The target is an isochorismatase from Bacillota: MSKFKFQKEDAVLLVIDLQEKLMKAMKDKEKVYKNTNLLVGTAEKFQIPIIITEQYPKGLGPTVEEINQDIDCTYIEKMTFTALIEEMKNKLAELGKKTILVTGSETHICVFQTVRDLLEDDYKVFVVKDAVCSRFDENYENGLDLMKEAGAVITNAETIVFDILEKSGTPEFKAISSLLK

The starting design was a 75-residue minibinder: GDDALFVETFATYFVLAPLLNSDEVDAVFDEFLDANEVRRANANGSQGARDAAGARLREVANRAMRLMERKLAEQ

The site combined hydrophobic target residues, including Leu22, Leu60, Phe81 and Ile109, with the positive charges of Lys21, Lys24, Lys58 and Arg135. The binder's first helix laid Phe10, Tyr13 and Phe14 against the hydrophobic part, while its second helix met the lysines with acidic side chains. Both helices touched the target's Tyr56. Nothing here was measured: all structures and binding effects are computational predictions. Each round made substitutions in the best design so far, the incumbent.

Round 1 paired Phe14Leu, in the first helix, with Asn21Gly, in the loop after it. Predicted binding moved neither up nor down, so the starting design stayed. The smaller leucine still touched the target's Leu22 and Leu60 but no longer reached Phe81 or Ile109. Binder position 21 only grazed the target with either residue.

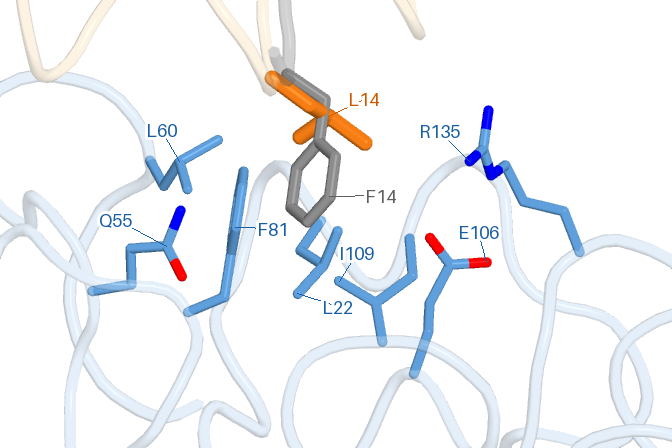
Phe14Leu near target Leu22, Leu60, Phe81 and Ile109, with the old side chain in gray, the new one in orange and target residues in blue. These views use one predicted model apiece and draw its polar contacts as dashes; some don't hold up in repeat predictions, and the text doesn't count them.

Round 2 tried Phe14Leu with another first-helix substitution, Ala11Asn. The pair was beneficial for modelled binding, and both were carried forward. Alanine had hardly reached the target's Arg135, whereas asparagine's amide formed a hydrogen bond with it. Leu14 kept only target Leu60 from the phenylalanine's partners. The new hydrogen bond is the likelier source of the gain, although Ala11Asn was not tested alone.

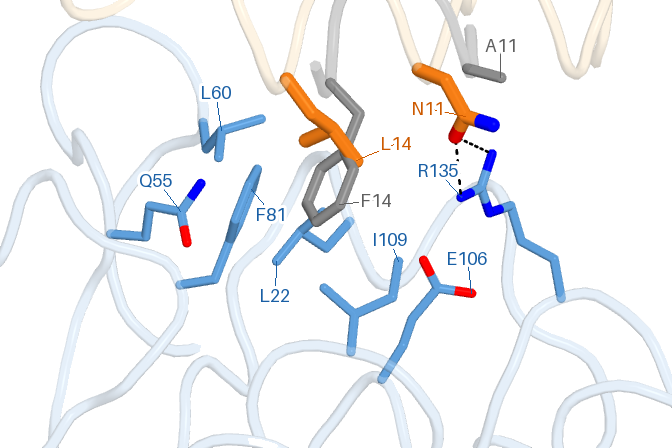
Phe14Leu and Ala11Asn, with target Leu22, Leu60, Phe81 and Arg135.

Round 3 made Asp26Gln and Arg40Ser in the second helix. They weakened predicted binding and were dropped. Asp26 had hydrogen-bonded to the target's Tyr56 and formed a salt bridge with its Lys58, while neutral glutamine engaged only Gly59. Serine lost arginine's hydrogen bond to the backbone of target Lys24. Lys58 also exchanged a salt bridge with binder Asp23 for a hydrogen bond with Asn21. The variant probably gave up too many polar interactions for too little new packing.

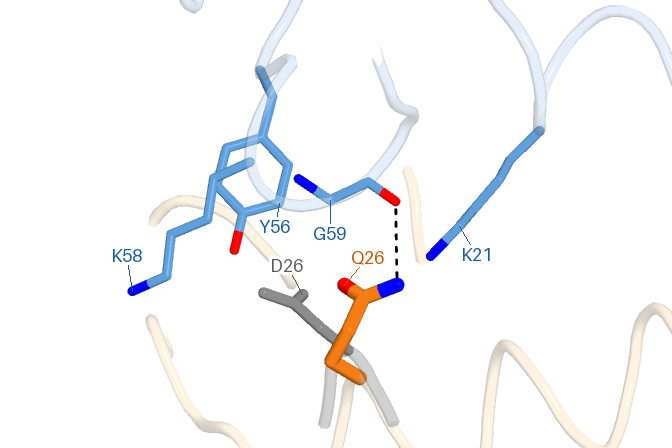
Asp26Gln beside target Tyr56, Lys58 and Gly59.

Round 4 brought Phe10Glu and Tyr13Phe to the first helix. Computed binding fell far below that of the incumbent. Phe10 had nestled against the target's Leu22, Ala25 and Arg135, and Tyr13 against its Leu60. The variant could not be placed reliably, so its contacts are unknown. Putting a charge on a largely hydrophobic patch seems more disruptive than removing a hydroxyl, but the effects were not separated.

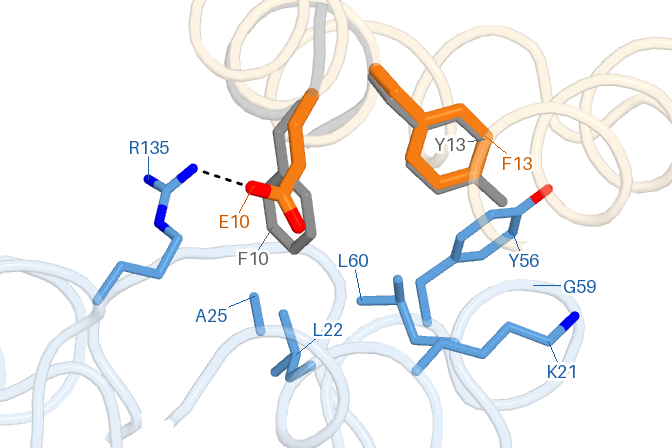
Phe10Glu and Tyr13Phe, with target Leu22, Ala25, Leu60 and Arg135.

Round 5 combined Phe6Leu in the first helix with Leu33Trp in the second. This was strongly detrimental to predicted binding, and neither was kept. Leucine at position 6 lost the phenylalanine's contact with target Ala25. At position 33, leucine had rested against the target's Lys21 and Lys24, while tryptophan touched Lys24 and Ala25. Lysine has a long hydrocarbon stem, which a compact hydrophobic residue may fit better here than a broad ring does.

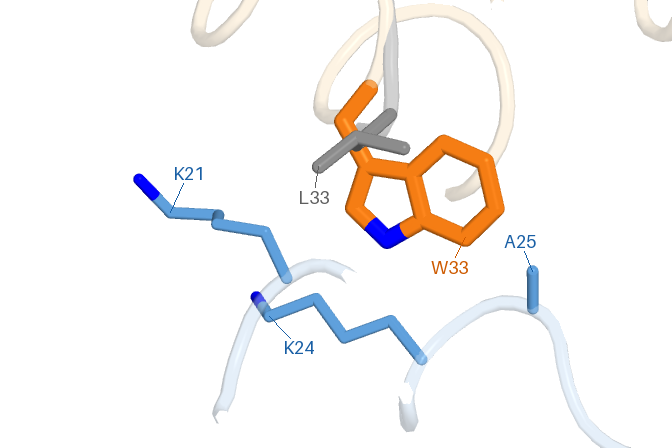
Leu33Trp against target Lys21, Lys24 and Ala25.

Round 6 introduced Ser22Trp in the loop and Asp30Glu in the second helix. Together they weakened modelled binding, and the incumbent stayed. Binder position 22 remained at the fringe of the interface. Glu30 still touched the target's Lys21 but lacked the salt bridge that Asp30 had made, suggesting that one extra methylene put the same charge out of position.

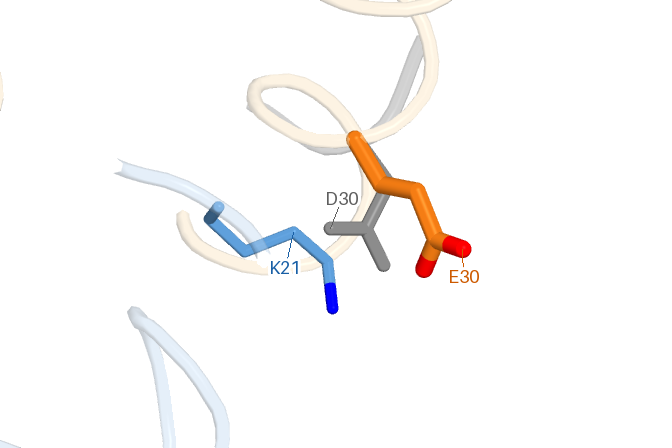
Asp30Glu next to target Lys21.

Round 7 tested Val7Ser in the first helix and Arg40Trp in the second. Predicted binding moved upward, making this the new incumbent. Serine touched the target's Phe136 as valine had. Tryptophan traded arginine's hydrogen bond to the target's Lys24 backbone for packing against Ala25 and Lys27. A large neutral ring plausibly suits this lysine-rich stretch better than another positive charge, though Ser7 may also have contributed.

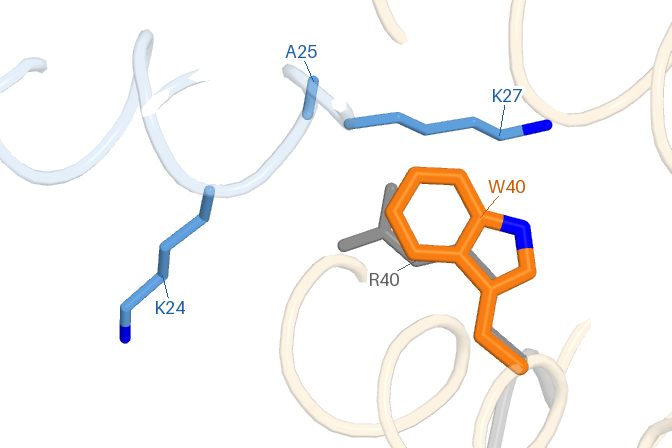
Arg40Trp beside target Lys24, Ala25 and Lys27.

Round 8 made Leu14Gly and, in the second helix, Glu37Lys. In the model, they were highly detrimental to binding, and both were discarded. With no side chain, glycine lost leucine's contact with target Leu60, and it also tends to destabilize helices. Glu37 had only brushed target Lys24, and its replacement found no lasting partner. An emptied hydrophobic pocket and added positive charge near a lysine could both have hurt.

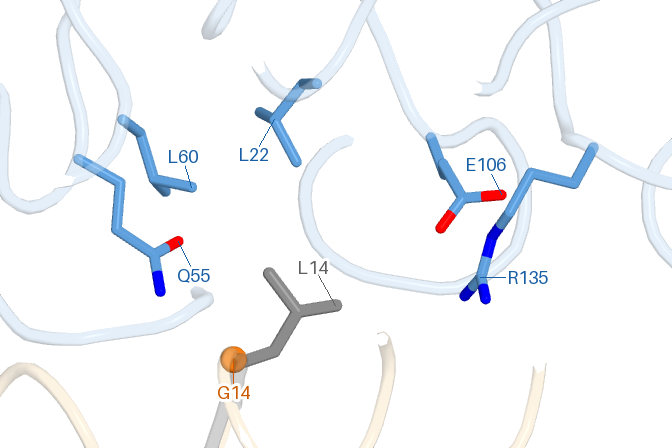
Leu14Gly among target Leu22, Gln55 and Leu60.

Round 9 paired Leu33Glu with Trp40Tyr. These greatly weakened predicted binding, leaving the incumbent in place. Glu33 formed salt bridges with the target's Lys21 and Lys24, but tyrosine kept none of the tryptophan's steady contacts. The first helix shifted too: binder Phe6, Ser7 and Phe10 lost their packing with target Ala25, Phe136 and Leu22, respectively, while other contacts formed. The new charge pairs apparently could not make up for the disturbed packing.

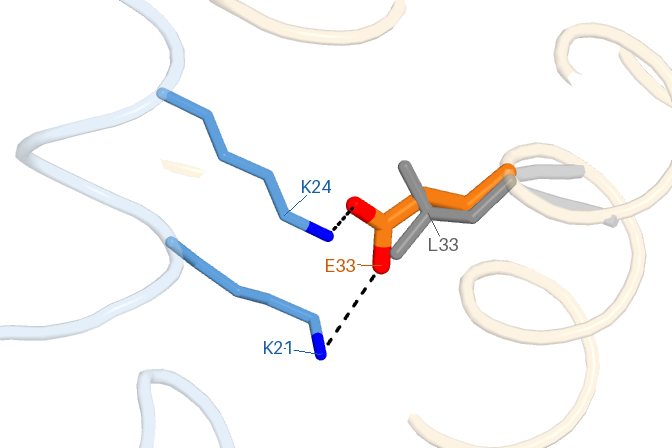
Leu33Glu with target Lys21 and Lys24, the old binder overlaid on the new pose.

Round 10 introduced Leu14Trp and Asp26Phe. Per the model, binding rose, and both joined the incumbent. Where leucine had touched only target Leu60, tryptophan also reached Leu22, Phe81, Ile109 and Cys110, and hydrogen-bonded to Gln55. An indole, with its broad nonpolar face and NH donor, seems well matched to such a pocket.

Phe26 gave up aspartate's hydrogen bond and salt bridge but lay against the target's Tyr56, Lys58 and Gly59. Nearby, binder Tyr13 moved from target Leu60 to Gly59, hydrogen-bonding to its backbone, and binder Asn21 replaced Asp23 as a polar partner of Lys58. The gain belongs to the two substitutions jointly.

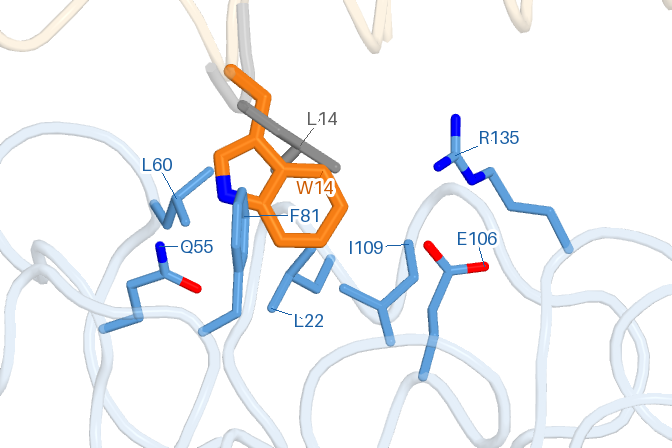
Leu14Trp among target Leu22, Gln55, Leu60, Phe81 and Ile109.

Round 11 tried Asn11Glu and Phe26Trp. The combination was very detrimental to computed binding and was set aside. Glu11 replaced the hydrogen bond to target Arg135 with a salt bridge. Trp26 left target Lys58 and reached Lys21 and Leu60. Those contacts look reasonable, but binder Tyr13 and Ala17 lost their hydrogen bonds to target Gly59 and Tyr56, so the larger ring may have crowded its neighbours.

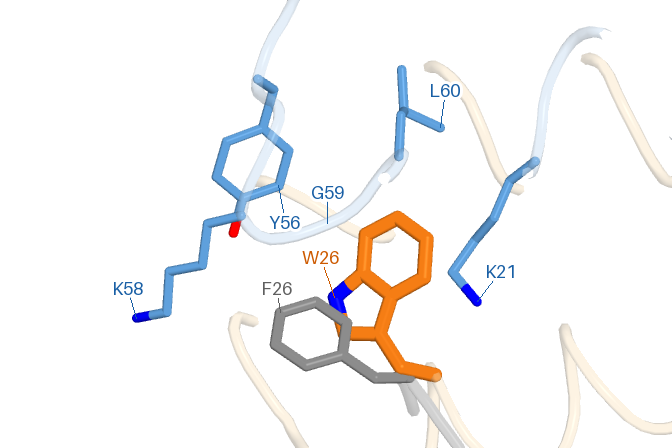
Phe26Trp with target Lys21, Tyr56, Gly59 and Leu60.

Round 12 combined Pro18Met, in the first helix, with Phe26Glu. They sharply weakened predicted binding and were not retained. Methionine touched the same target residues as proline, Tyr56 and Met79. Glutamate hydrogen-bonded to Tyr56 but lost the ring's packing across the target's Tyr56, Lys58 and Gly59, and binder Tyr13 also sat less snugly on Gly59. That lost packing is the most visible candidate for the drop.

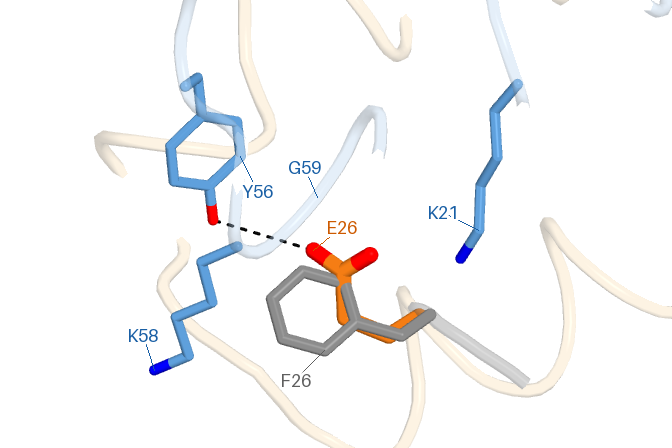
Phe26Glu beside target Tyr56, Lys58 and Gly59.

Round 13 made Asn11Ile and Trp40Arg. Modelled binding moved downward, so the incumbent held. Isoleucine leaned on target Arg135 but had no polar group to bond with it. Arginine recovered its hydrogen bond to the target's Lys24 backbone, at the price of tryptophan's packing against Ala25, Met26 and Lys27, and it brought a positive charge close to Lys29. Either substitution could account for the decline.

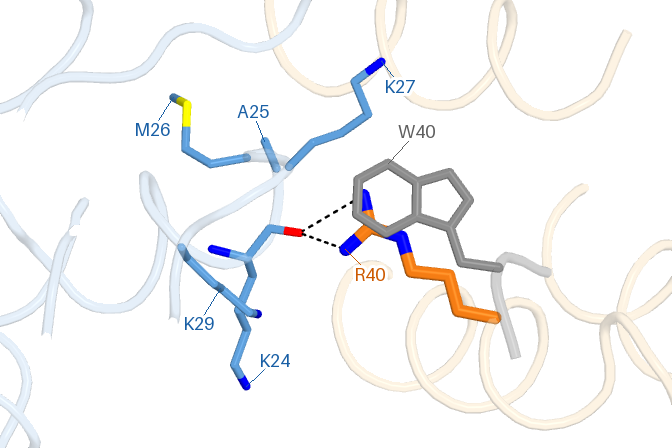
Trp40Arg near target Lys24, Ala25, Met26, Lys27 and Lys29.

Round 14 tested Asn11Trp with Tyr13Ser. For predicted binding, they were severely detrimental, and neither was adopted. They removed the side chains that had hydrogen-bonded to the target's Arg135 and Gly59 backbone. No trustworthy arrangement of the complex emerged, so excess bulk at binder position 11 and a gap at 13 remain only possible explanations.

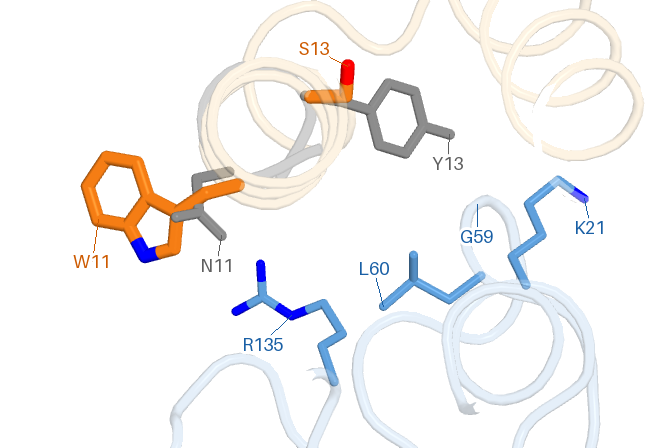
Tyr13Ser and Asn11Trp, with target Gly59, Leu60 and Arg135.

Round 15 paired Asp3Tyr, early in the first helix, with Phe26His. The pair weakened computed binding, and the incumbent remained. Binder position 3 touched target Phe136 before and after. Histidine kept contact with the target's Tyr56 but lost Lys58 and Gly59, which suggests that a smaller, more polar ring covers this surface less well.

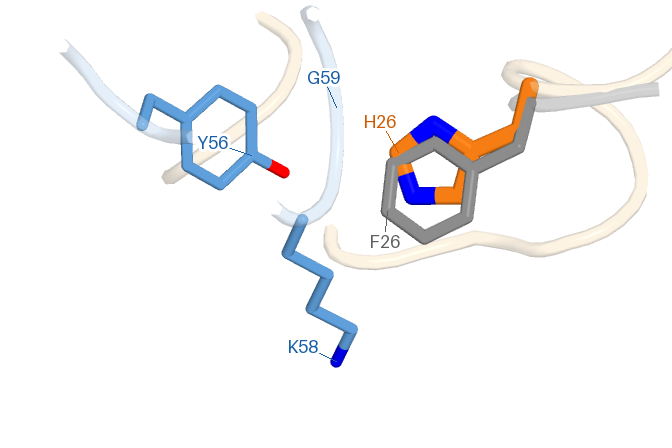
Phe26His against target Tyr56, Lys58 and Gly59.

Round 16 made Ala17Lys in the first helix and Asp30Asn in the second. Predicted binding dropped steeply, and both were rejected. Ala17 had sat against target Tyr56 and hydrogen-bonded to it through its own backbone, a close approach that may leave little room for lysine. Asparagine removed the charge that had paired with target Lys21. The variant's placement was too uncertain to check either idea.

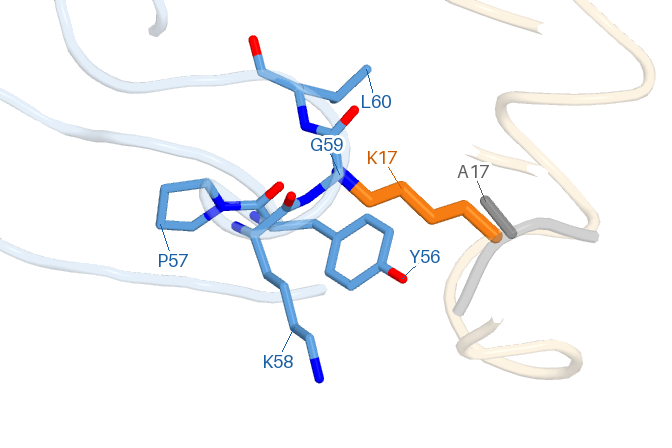
Ala17Lys near target Tyr56, Pro57 and Lys58, with the variant overlaid on the earlier design's pose.

The best design overall was the one from round 10, predicted to bind far better than the start and with a confidently modelled interface. Relative to the start, it carried Val7Ser, Ala11Asn, Phe14Trp, Asp26Phe and Arg40Trp.

Its sequence was: GDDALFSETFNTYWVLAPLLNSDEVFAVFDEFLDANEVRWANANGSQGARDAAGARLREVANRAMRLMERKLAEQ

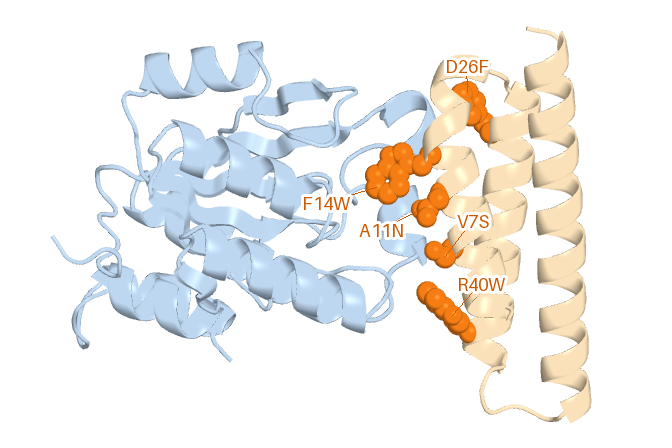
The whole final complex, with the target in pale blue, the binder in pale orange and the side chains that differ from the start as orange spheres.

For this target, the predictions favor aromatic packing supported by well-placed polar groups, though every preference comes from paired substitutions. On the binder's first helix, they favor tryptophan at 14 for the pocket around target Leu22, Gln55 and Phe81, with phenylalanine at 10 alongside. Asparagine at 11 and tyrosine at 13 supply hydrogen bonds to target Arg135 and Gly59, and a small residue at 17 sits against Tyr56. On the second helix, they favor phenylalanine at 26 across target Tyr56, Lys58 and Gly59, aspartate at 30 for Lys21, leucine at 33 against Lys21 and Lys24, and tryptophan at 40 over Ala25 to Lys27.

The predictions argue against emptying binder position 14, putting tryptophan at 26 or 33, or placing positive charge at 17, 37 or 40. Nor do they reward adding acids simply because the site is rich in lysine and arginine: variants with glutamate at 10, 11, 26 or 33 were all predicted to bind far worse, even where new salt bridges formed.